A nanobody against a RiboL-PSP-HEPN domain-containing protein

The surface this nanobody covers is one face of the target's C-terminal helix, together with a neighbouring loop. Exposed hydrophobic side chains lie in the middle of the patch, with charged and polar ones around them. The target is a RiboL-PSP-HEPN domain-containing protein from Gammaproteobacteria.

Target sequence: MREFSFPKAITLRLNLDRDDKARGFPSAAAEDIPIIEKNRSEILGAMITIEDRIIEAMSKYLFKECQERRNFFINEIIGTSDFSFAFKRKAFTRMLEKFDLLDSGSIKELKSNLNKLMQWRNAFAHGQVIHDHHDGYILKYYSGGHQELVLNDDFFEEAEETFRSCLYVCNGIIQSREAET

Starting nanobody: QVQLVESGGGLVQAGGSLRLSCAASGRTFSIFSMGWFRQAQGKEREFVATINSKTGSTYYTNSVKGRFTISRDDATNTVYLQMNSLKPEDTAIYYCAASYFNLKIGVIPEGAVPYWGQGTQVTVSS

Structure prediction before any mutation:
Amino acid sequence: MREFSFPKAITLRLNLDRDDKARGFPSAAAEDIPIIEKNRSEILGAMITIEDRIIEAMSKYLFKECQERRNFFINEIIGTSDFSFAFKRKAFTRMLEKFDLLDSGSIKELKSNLNKLMQWRNAFAHGQVIHDHHDGYILKYYSGGHQELVLNDDFFEEAEETFRSCLYVCNGIIQSREAET
Amino acid sequence: QVQLVESGGGLVQAGGSLRLSCAASGRTFSIFSMGWFRQAQGKEREFVATINSKTGSTYYTNSVKGRFTISRDDATNTVYLQMNSLKPEDTAIYYCAASYFNLKIGVIPEGAVPYWGQGTQVTVSS
Repeated sequence: MREFSFPKAITLRLNLDRDDKARGFPSAAAEDIPIIEKNRSEILGAMITIEDRIIEAMSKYLFKECQERRNFFINEIIGTSDFSFAFKRKAFTRMLEKFDLLDSGSIKELKSNLNKLMQWRNAFAHGQVIHDHHDGYILKYYSGGHQELVLNDDFFEEAEETFRSCLYVCNGIIQSREAET
Repeated sequence: QVQLVESGGGLVQAGGSLRLSCAASGRTFSIFSMGWFRQAQGKEREFVATINSKTGSTYYTNSVKGRFTISRDDATNTVYLQMNSLKPEDTAIYYCAASYFNLKIGVIPEGAVPYWGQGTQVTVSS
């Protein structure tokens, strides 16, 4: 099964010679726009991948004995547009708790990481990238108020690690077997 | 970033003992399951033992139960594999492994392992 490969941190440099001072917030440099849009696409794609893996993990765990029932669950219930990512996150983590599949600390970390991914997906889907003289590229978005996210190497390293953490939990459930004695 | 460094491998006669160590650095020790895999020449890598990072629960493959003991020291971020009553079929490269979660419904699947050590050779002569 192909593992999603999250890109390295966006390679942005603060361009102090850009003429963007008239607006108070510099716009992205033309040469950086393709990199920013690639990273936006990768983050949005990562979210789709995680959502699909959550659906797969739940369907295989709950209906492993019957492919027909698993397909109905995926196609007619959990995979429909009526069920948001927030709902799938809740259902998945509740399943893990109910059936004691992960310890409580791991479930707490997974909940936090899935929430981070959801917030970042919303930020990148709706936000505007600006260039700041001190912080470099910043994603500005609205989420219960005005929010900013500095798009630096630390952020993209955290995003990759957060994505990988969620991905490997899902893969573990999907690939799991009964314990050998 | 997570780094795993194995040590303690070597040549030992059948019936002997070795203790493998795996030093972990970075974020690994607070949230990971730690374990050992091994690969004999010409064979696929196989699960040996795992220890849950939070509860201390252990799992072993059948061929090593009663002979191998996995343990951890949180103060040093180190996982150990005590190997007793060694047999020639235990000859392999032993790999330390770390996973993001403590999966309770089975042993750690290989596909759930994001981090591997370099491996340490264990050779058991007859």

All structures and shifts in binding described here are computed from modelled complexes, not measured. Residues are numbered sequentially along each chain, not by an antibody scheme. Each trial changes the best binder so far, called the parent, and is compared with it.

At the start, the binder relies on CDR3. Its Y100, I105, P109 and P114 lie along the target helix, its F101 spans helix and loop, and its K104 holds the loop through a salt bridge to target D100 and a backbone hydrogen bond to target L101.

Trial 1. Y100D, F101R and L103F change CDR3. In the parent, Y100 lies against target R164, S165 and Y168, F101 covers target L102, Y168, V169 and G172, and L103 grazes both loop and helix. The variant comes out behind in the prediction, and the model cannot place it reliably. Putting charges where two rings meet a partly hydrophobic surface is a likely cause, though the three changes cannot be separated.

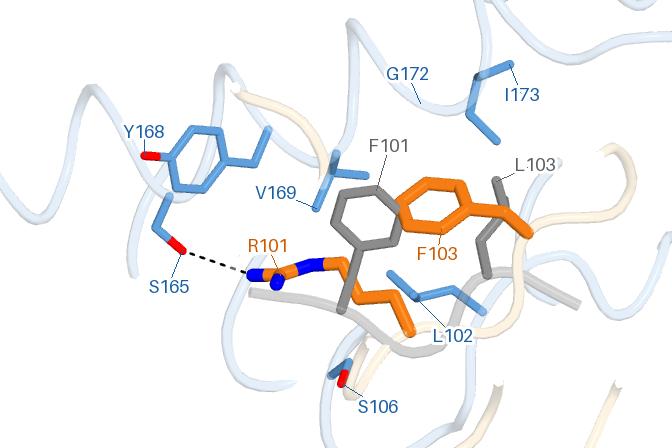
F101R and L103F near target L102, Y168, V169 and I173, with old side chains gray, new ones orange and target residues blue. These views use one predicted model apiece and draw its polar contacts as dashes; the text goes by what most predictions agree on, which may be fewer bonds.

Trial 2. K54R in CDR2 accompanies Y100F and I105Y in CDR3. K54 only brushes target D103 and S104, Y100 rests on the helix, and I105 touches target S176. The set is expected to reduce affinity, and no dependable binding pose emerges. The missing hydroxyl at position 100 or the added bulk at 105 could be responsible.

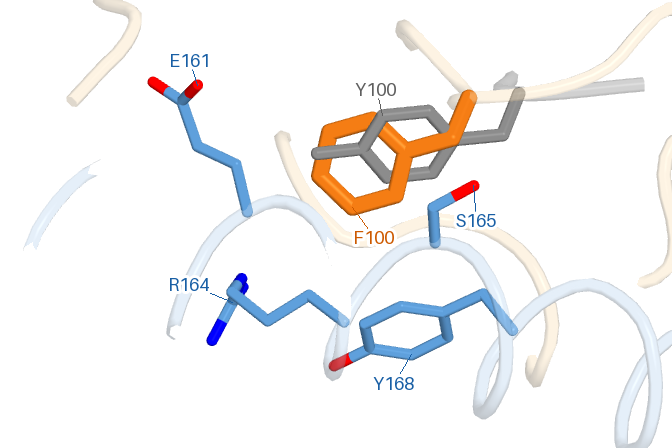
Y100F beside target E161, R164, S165 and Y168.

Trial 3. A112D and P114I alter the far end of CDR3, where A112 skims target Y168, G172 and Q175 and P114 leans on target Y168. The pair comes out behind in the prediction, with its placement uncertain. Aspartate may be hard to accommodate so near the helix, and removing proline may loosen the binder's loop.

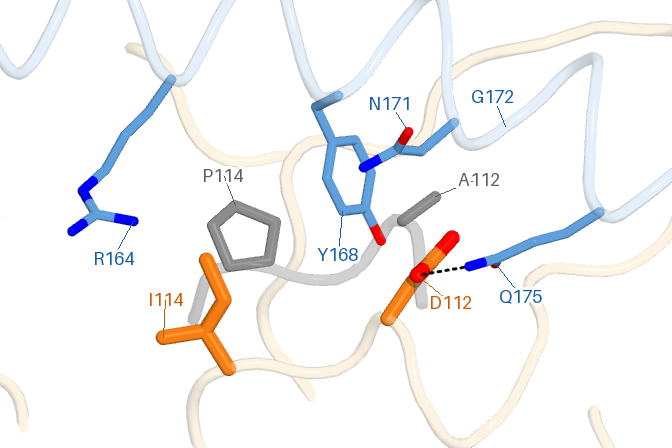
A112D and P114I with target R164, Y168, G172 and Q175.

Trial 4. Y100G and F101L replace the two CDR3 rings that meet target Y168, while G106R changes a residue with no lasting target contact. Together they are expected to reduce affinity. The model finds no convincing pose. Glycine at position 100 removes a whole packing side chain and frees the backbone, a plausible cost that is not isolated here.

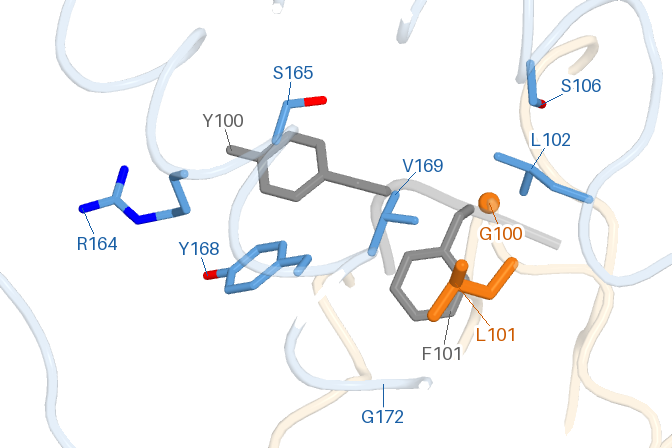
Y100G and F101L among target L102, R164, S165, Y168 and V169.

Trial 5. Y100H alone replaces the ring lying on target R164, S165 and Y168. It comes out behind in the prediction, so the starting design remains the parent. The variant has no reliable pose, which suggests that a smaller, more polar ring cannot reproduce tyrosine's fit against the helix.

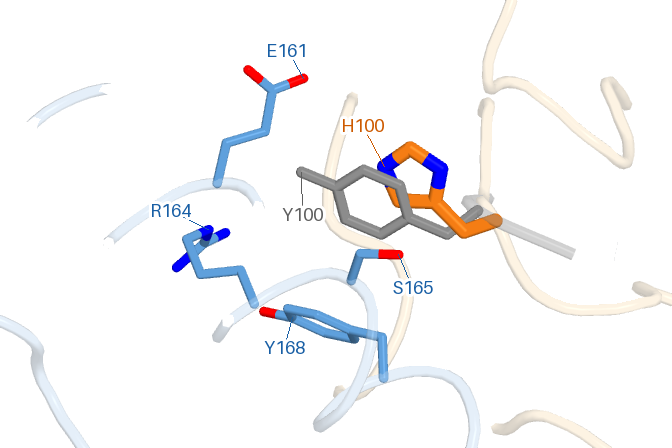
Y100H laid onto the parent's pose, near target E161, R164, S165 and Y168.

Trial 6. F101L and I105S shrink two CDR3 side chains. F101 contacts target L102, Y168, V169 and G172, and I105 contacts target S176. This variant comes out ahead in the prediction and becomes the parent. The binder shifts: its L101 sits on target L102 and V169, its S105 has no steady partner, and its P109 leaves target Q175. Leucine may suit the hydrophobic patch, or serine may let the loop settle differently. F101L also appears in trial 4, so the loss there more likely reflects its companions.

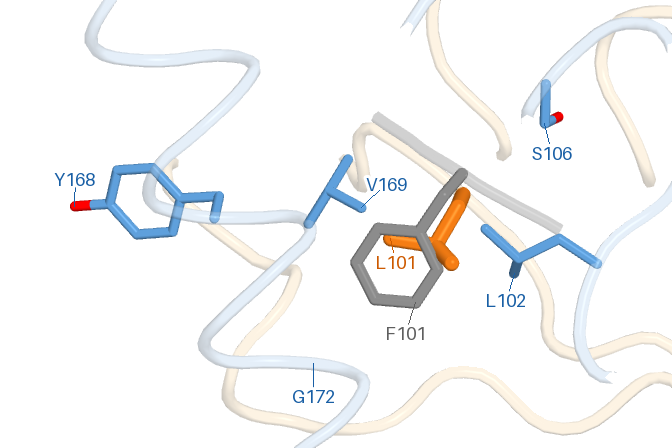
F101L with target L102, Y168, V169 and G172.

Trial 7. I108L changes a CDR3 residue that makes no consistent contact with the target. The change is expected to enhance affinity and is carried forward. L108 also stays off the target, but binder L101 gains target G172 and binder P109 regains target Q175. Meanwhile binder Y100 loses target Y168 and binder L103 loses target S176. The effect seems indirect, perhaps because moving the side-chain branch adjusts the shape of CDR3.

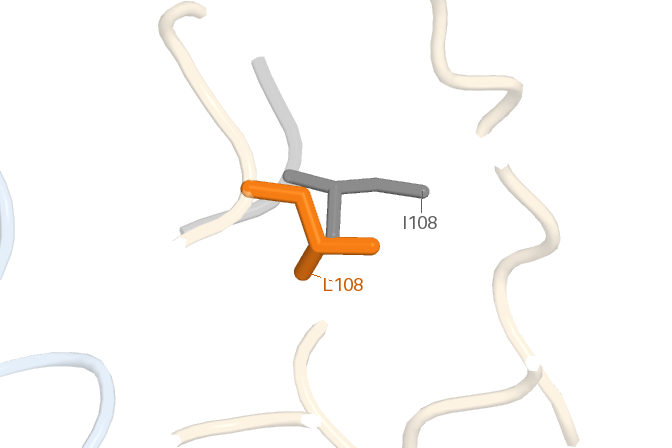
I108L, with no target residue near enough to draw.

Trial 8. F32L replaces a CDR1 ring that has no steady hold on the target. The variant comes out behind in the prediction and is dropped. Leucine makes no lasting contact either, so the contacts do not explain the result.

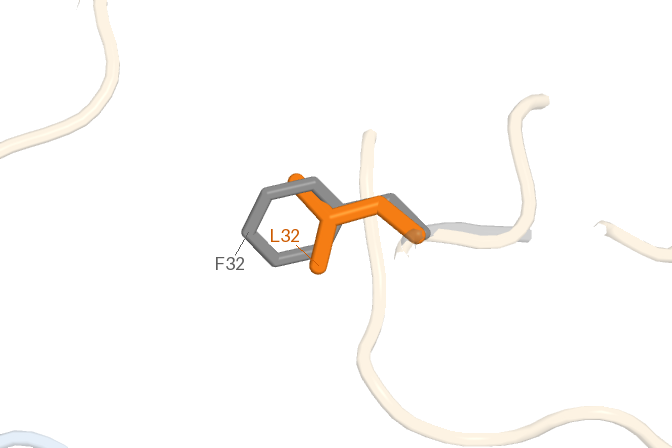
F32L, with no target residue within drawing range.

Trial 9. G106A adds a methyl group to a CDR3 glycine that just reaches target A179. It is expected to reduce affinity sharply. That light contact disappears, and although binder L101 gains packing against target L102, binder K104 loses its backbone hydrogen bond to target L101. Glycine may permit a turn that lines up this bond, which would also fit the result with G106R in trial 4.

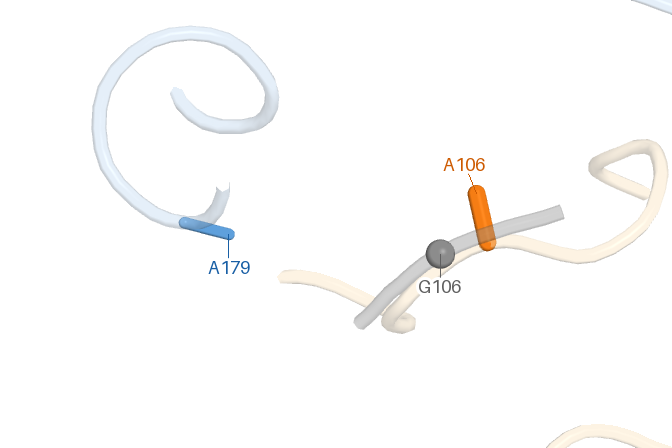
G106A next to target A179.

Trial 10. F32L in CDR1 is combined with S53L and K54R in CDR2. F32 and S53 have no stable target contacts, while K54 now rests on target D103 and forms a salt bridge with target E109. The combination comes out ahead in the prediction and is the new parent. L32 settles against target S106 and E109, whereas L53 and R54 find no regular partners. Binder S30 gains a hydrogen bond to target E161, and binder N102 gains backbone hydrogen bonds with target D103 and S106, though binder L101 leaves target G172. Since F32L alone falls behind, its effect apparently depends on the CDR2 changes, perhaps through a small reseating of the binder.

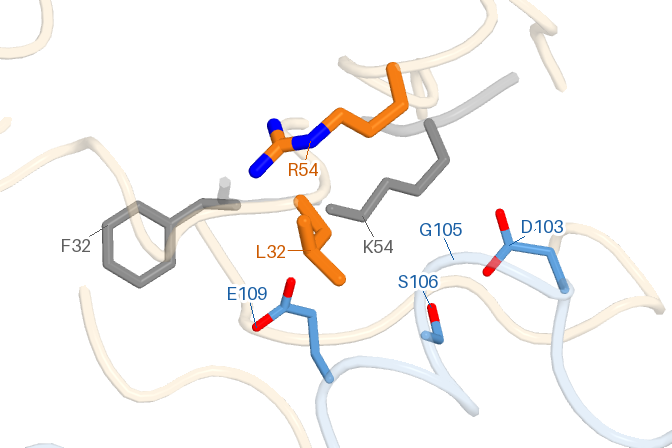
F32L and K54R near target D103, G105, S106 and E109.

Trial 11. I31L changes a CDR1 residue without a steady target contact, and A112G removes the CDR3 methyl that skims target Y168, G172 and Q175. The pair comes out far behind in the prediction and cannot be placed with confidence. Glycine may make CDR3 too flexible, but this trial cannot divide the blame.

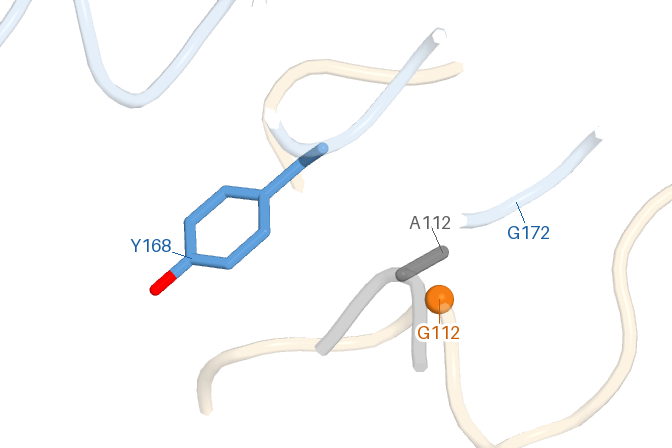
A112G beside target Y168 and G172.

Trial 12. Y100R, K104L and G111W all fall in CDR3. Y100 now hydrogen-bonds to target E161 while lying along the helix, K104 grips target D100 and L101, and G111 makes a backbone hydrogen bond to target Q175. These changes are expected to reduce affinity greatly, and no trustworthy pose remains. Each could contribute: arginine brings a like charge toward target R164, leucine cannot form the salt bridge, and tryptophan probably crowds the helix.

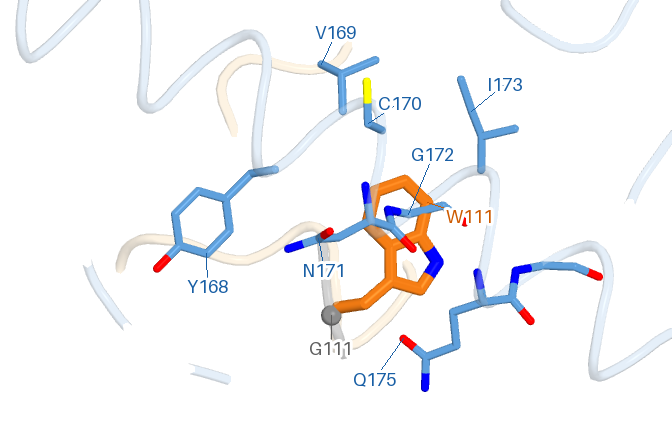
G111W laid onto the parent's pose, along the target helix from Y168 to S176.

Trial 13. Y100I, N102I and Y115V put branched hydrophobic side chains into CDR3. Both tyrosines hydrogen-bond to target E161, and N102 makes backbone hydrogen bonds with target D103 and S106. In the prediction this variant comes out far behind, with no settled position on the target. Losing both hydroxyls that serve target E161 is a likely cost, and isoleucine at 102 may disturb the backbone pairing.

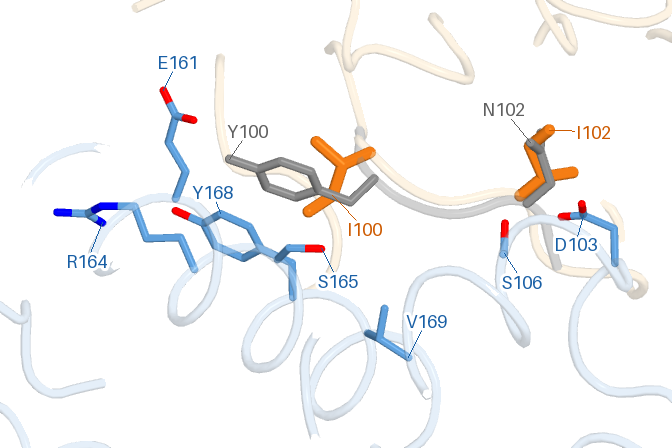
Y100I and N102I with target D103, S106, E161, R164 and Y168.

Trial 14. I31L in CDR1 and S99A in CDR3 change residues that do not steadily touch the target. The pair is expected to enhance affinity, and both changes are kept. Neither new side chain engages the target, but binder R27 gains a salt bridge to target E161 and binder L101 gains contact with target L102. Binder Y100 gives up its hydrogen bond to target E161, and binder K104 its packing against target L101. Repacking within the binder's loops may explain the gain. The result also points to A112G as the likelier problem in trial 11.

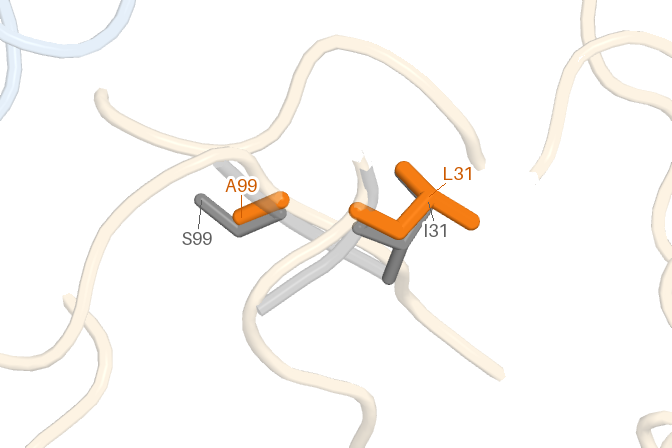
I31L and S99A, with no target residue close enough to show.

Trial 15. L32Y enlarges the CDR1 side chain resting on target S106 and E109, and A112G trims the CDR3 residue near target Y168, G172 and Q175. The variant comes out far behind in the prediction, and the parent stays. Y32 keeps leucine's partners and adds target G105, while G112 lightly touches target Y168, N171 and G172. These contacts do not explain so large a loss. A112G, shared with trial 11, is suspect but is never tested alone.

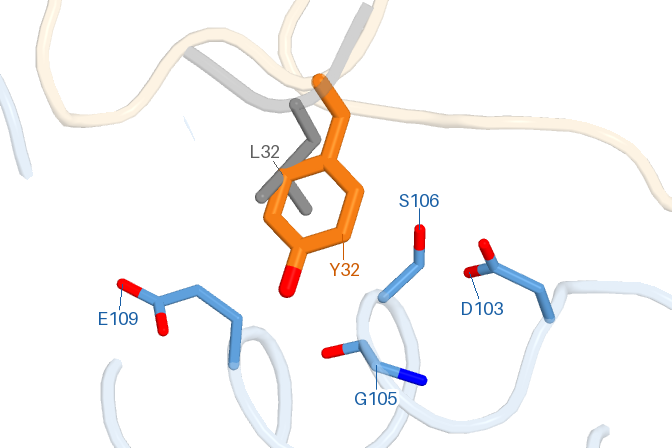
L32Y near target D103, G105, S106 and E109.

The best design is the one from trial 14, which comes out far ahead of the start in the prediction and has a confidently modelled interface. It carries I31L, F32L, S53L, K54R, S99A, F101L, I105S and I108L.

Final nanobody: QVQLVESGGGLVQAGGSLRLSCAASGRTFSLLSMGWFRQAQGKEREFVATINLRTGSTYYTNSVKGRFTISRDDATNTVYLQMNSLKPEDTAIYYCAAAYLNLKSGVLPEGAVPYWGQGTQVTVSS

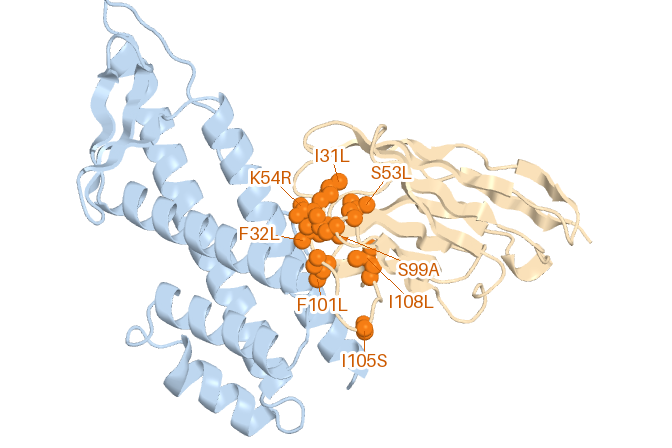
The whole final complex, with the target pale blue, the binder pale orange and side chains that differ from the start as orange spheres.

The predictions favor a binder whose CDR3 holds both the helix and the neighbouring loop. They prefer tyrosine at binder position 100, against target E161, R164 and S165, and accommodate a compact hydrophobic leucine at 101, on target L102 and V169. Binder N102 and K104 pair with the backbone of the target loop, and the lysine's charge meets target D100. Further along CDR3, P109 and P114 rest on the helix, while E110 and G111 make backbone hydrogen bonds to target Q175.

Around this core, the favored design has leucine at binder position 32 and polar partners for the acidic rim: R27 for target E157 and E161, S30 for target E161, N52 for target D103 and, in the final model, R54 for target E109. Modest changes away from the contacts, such as I108L, can also improve predicted affinity. The predictions argue against replacing binder Y100 or G106. Less directly, because the evidence comes from combined changes, they also argue against charge at binder position 101, loss of charge at 104, bulk at 111, and glycine or aspartate at 112.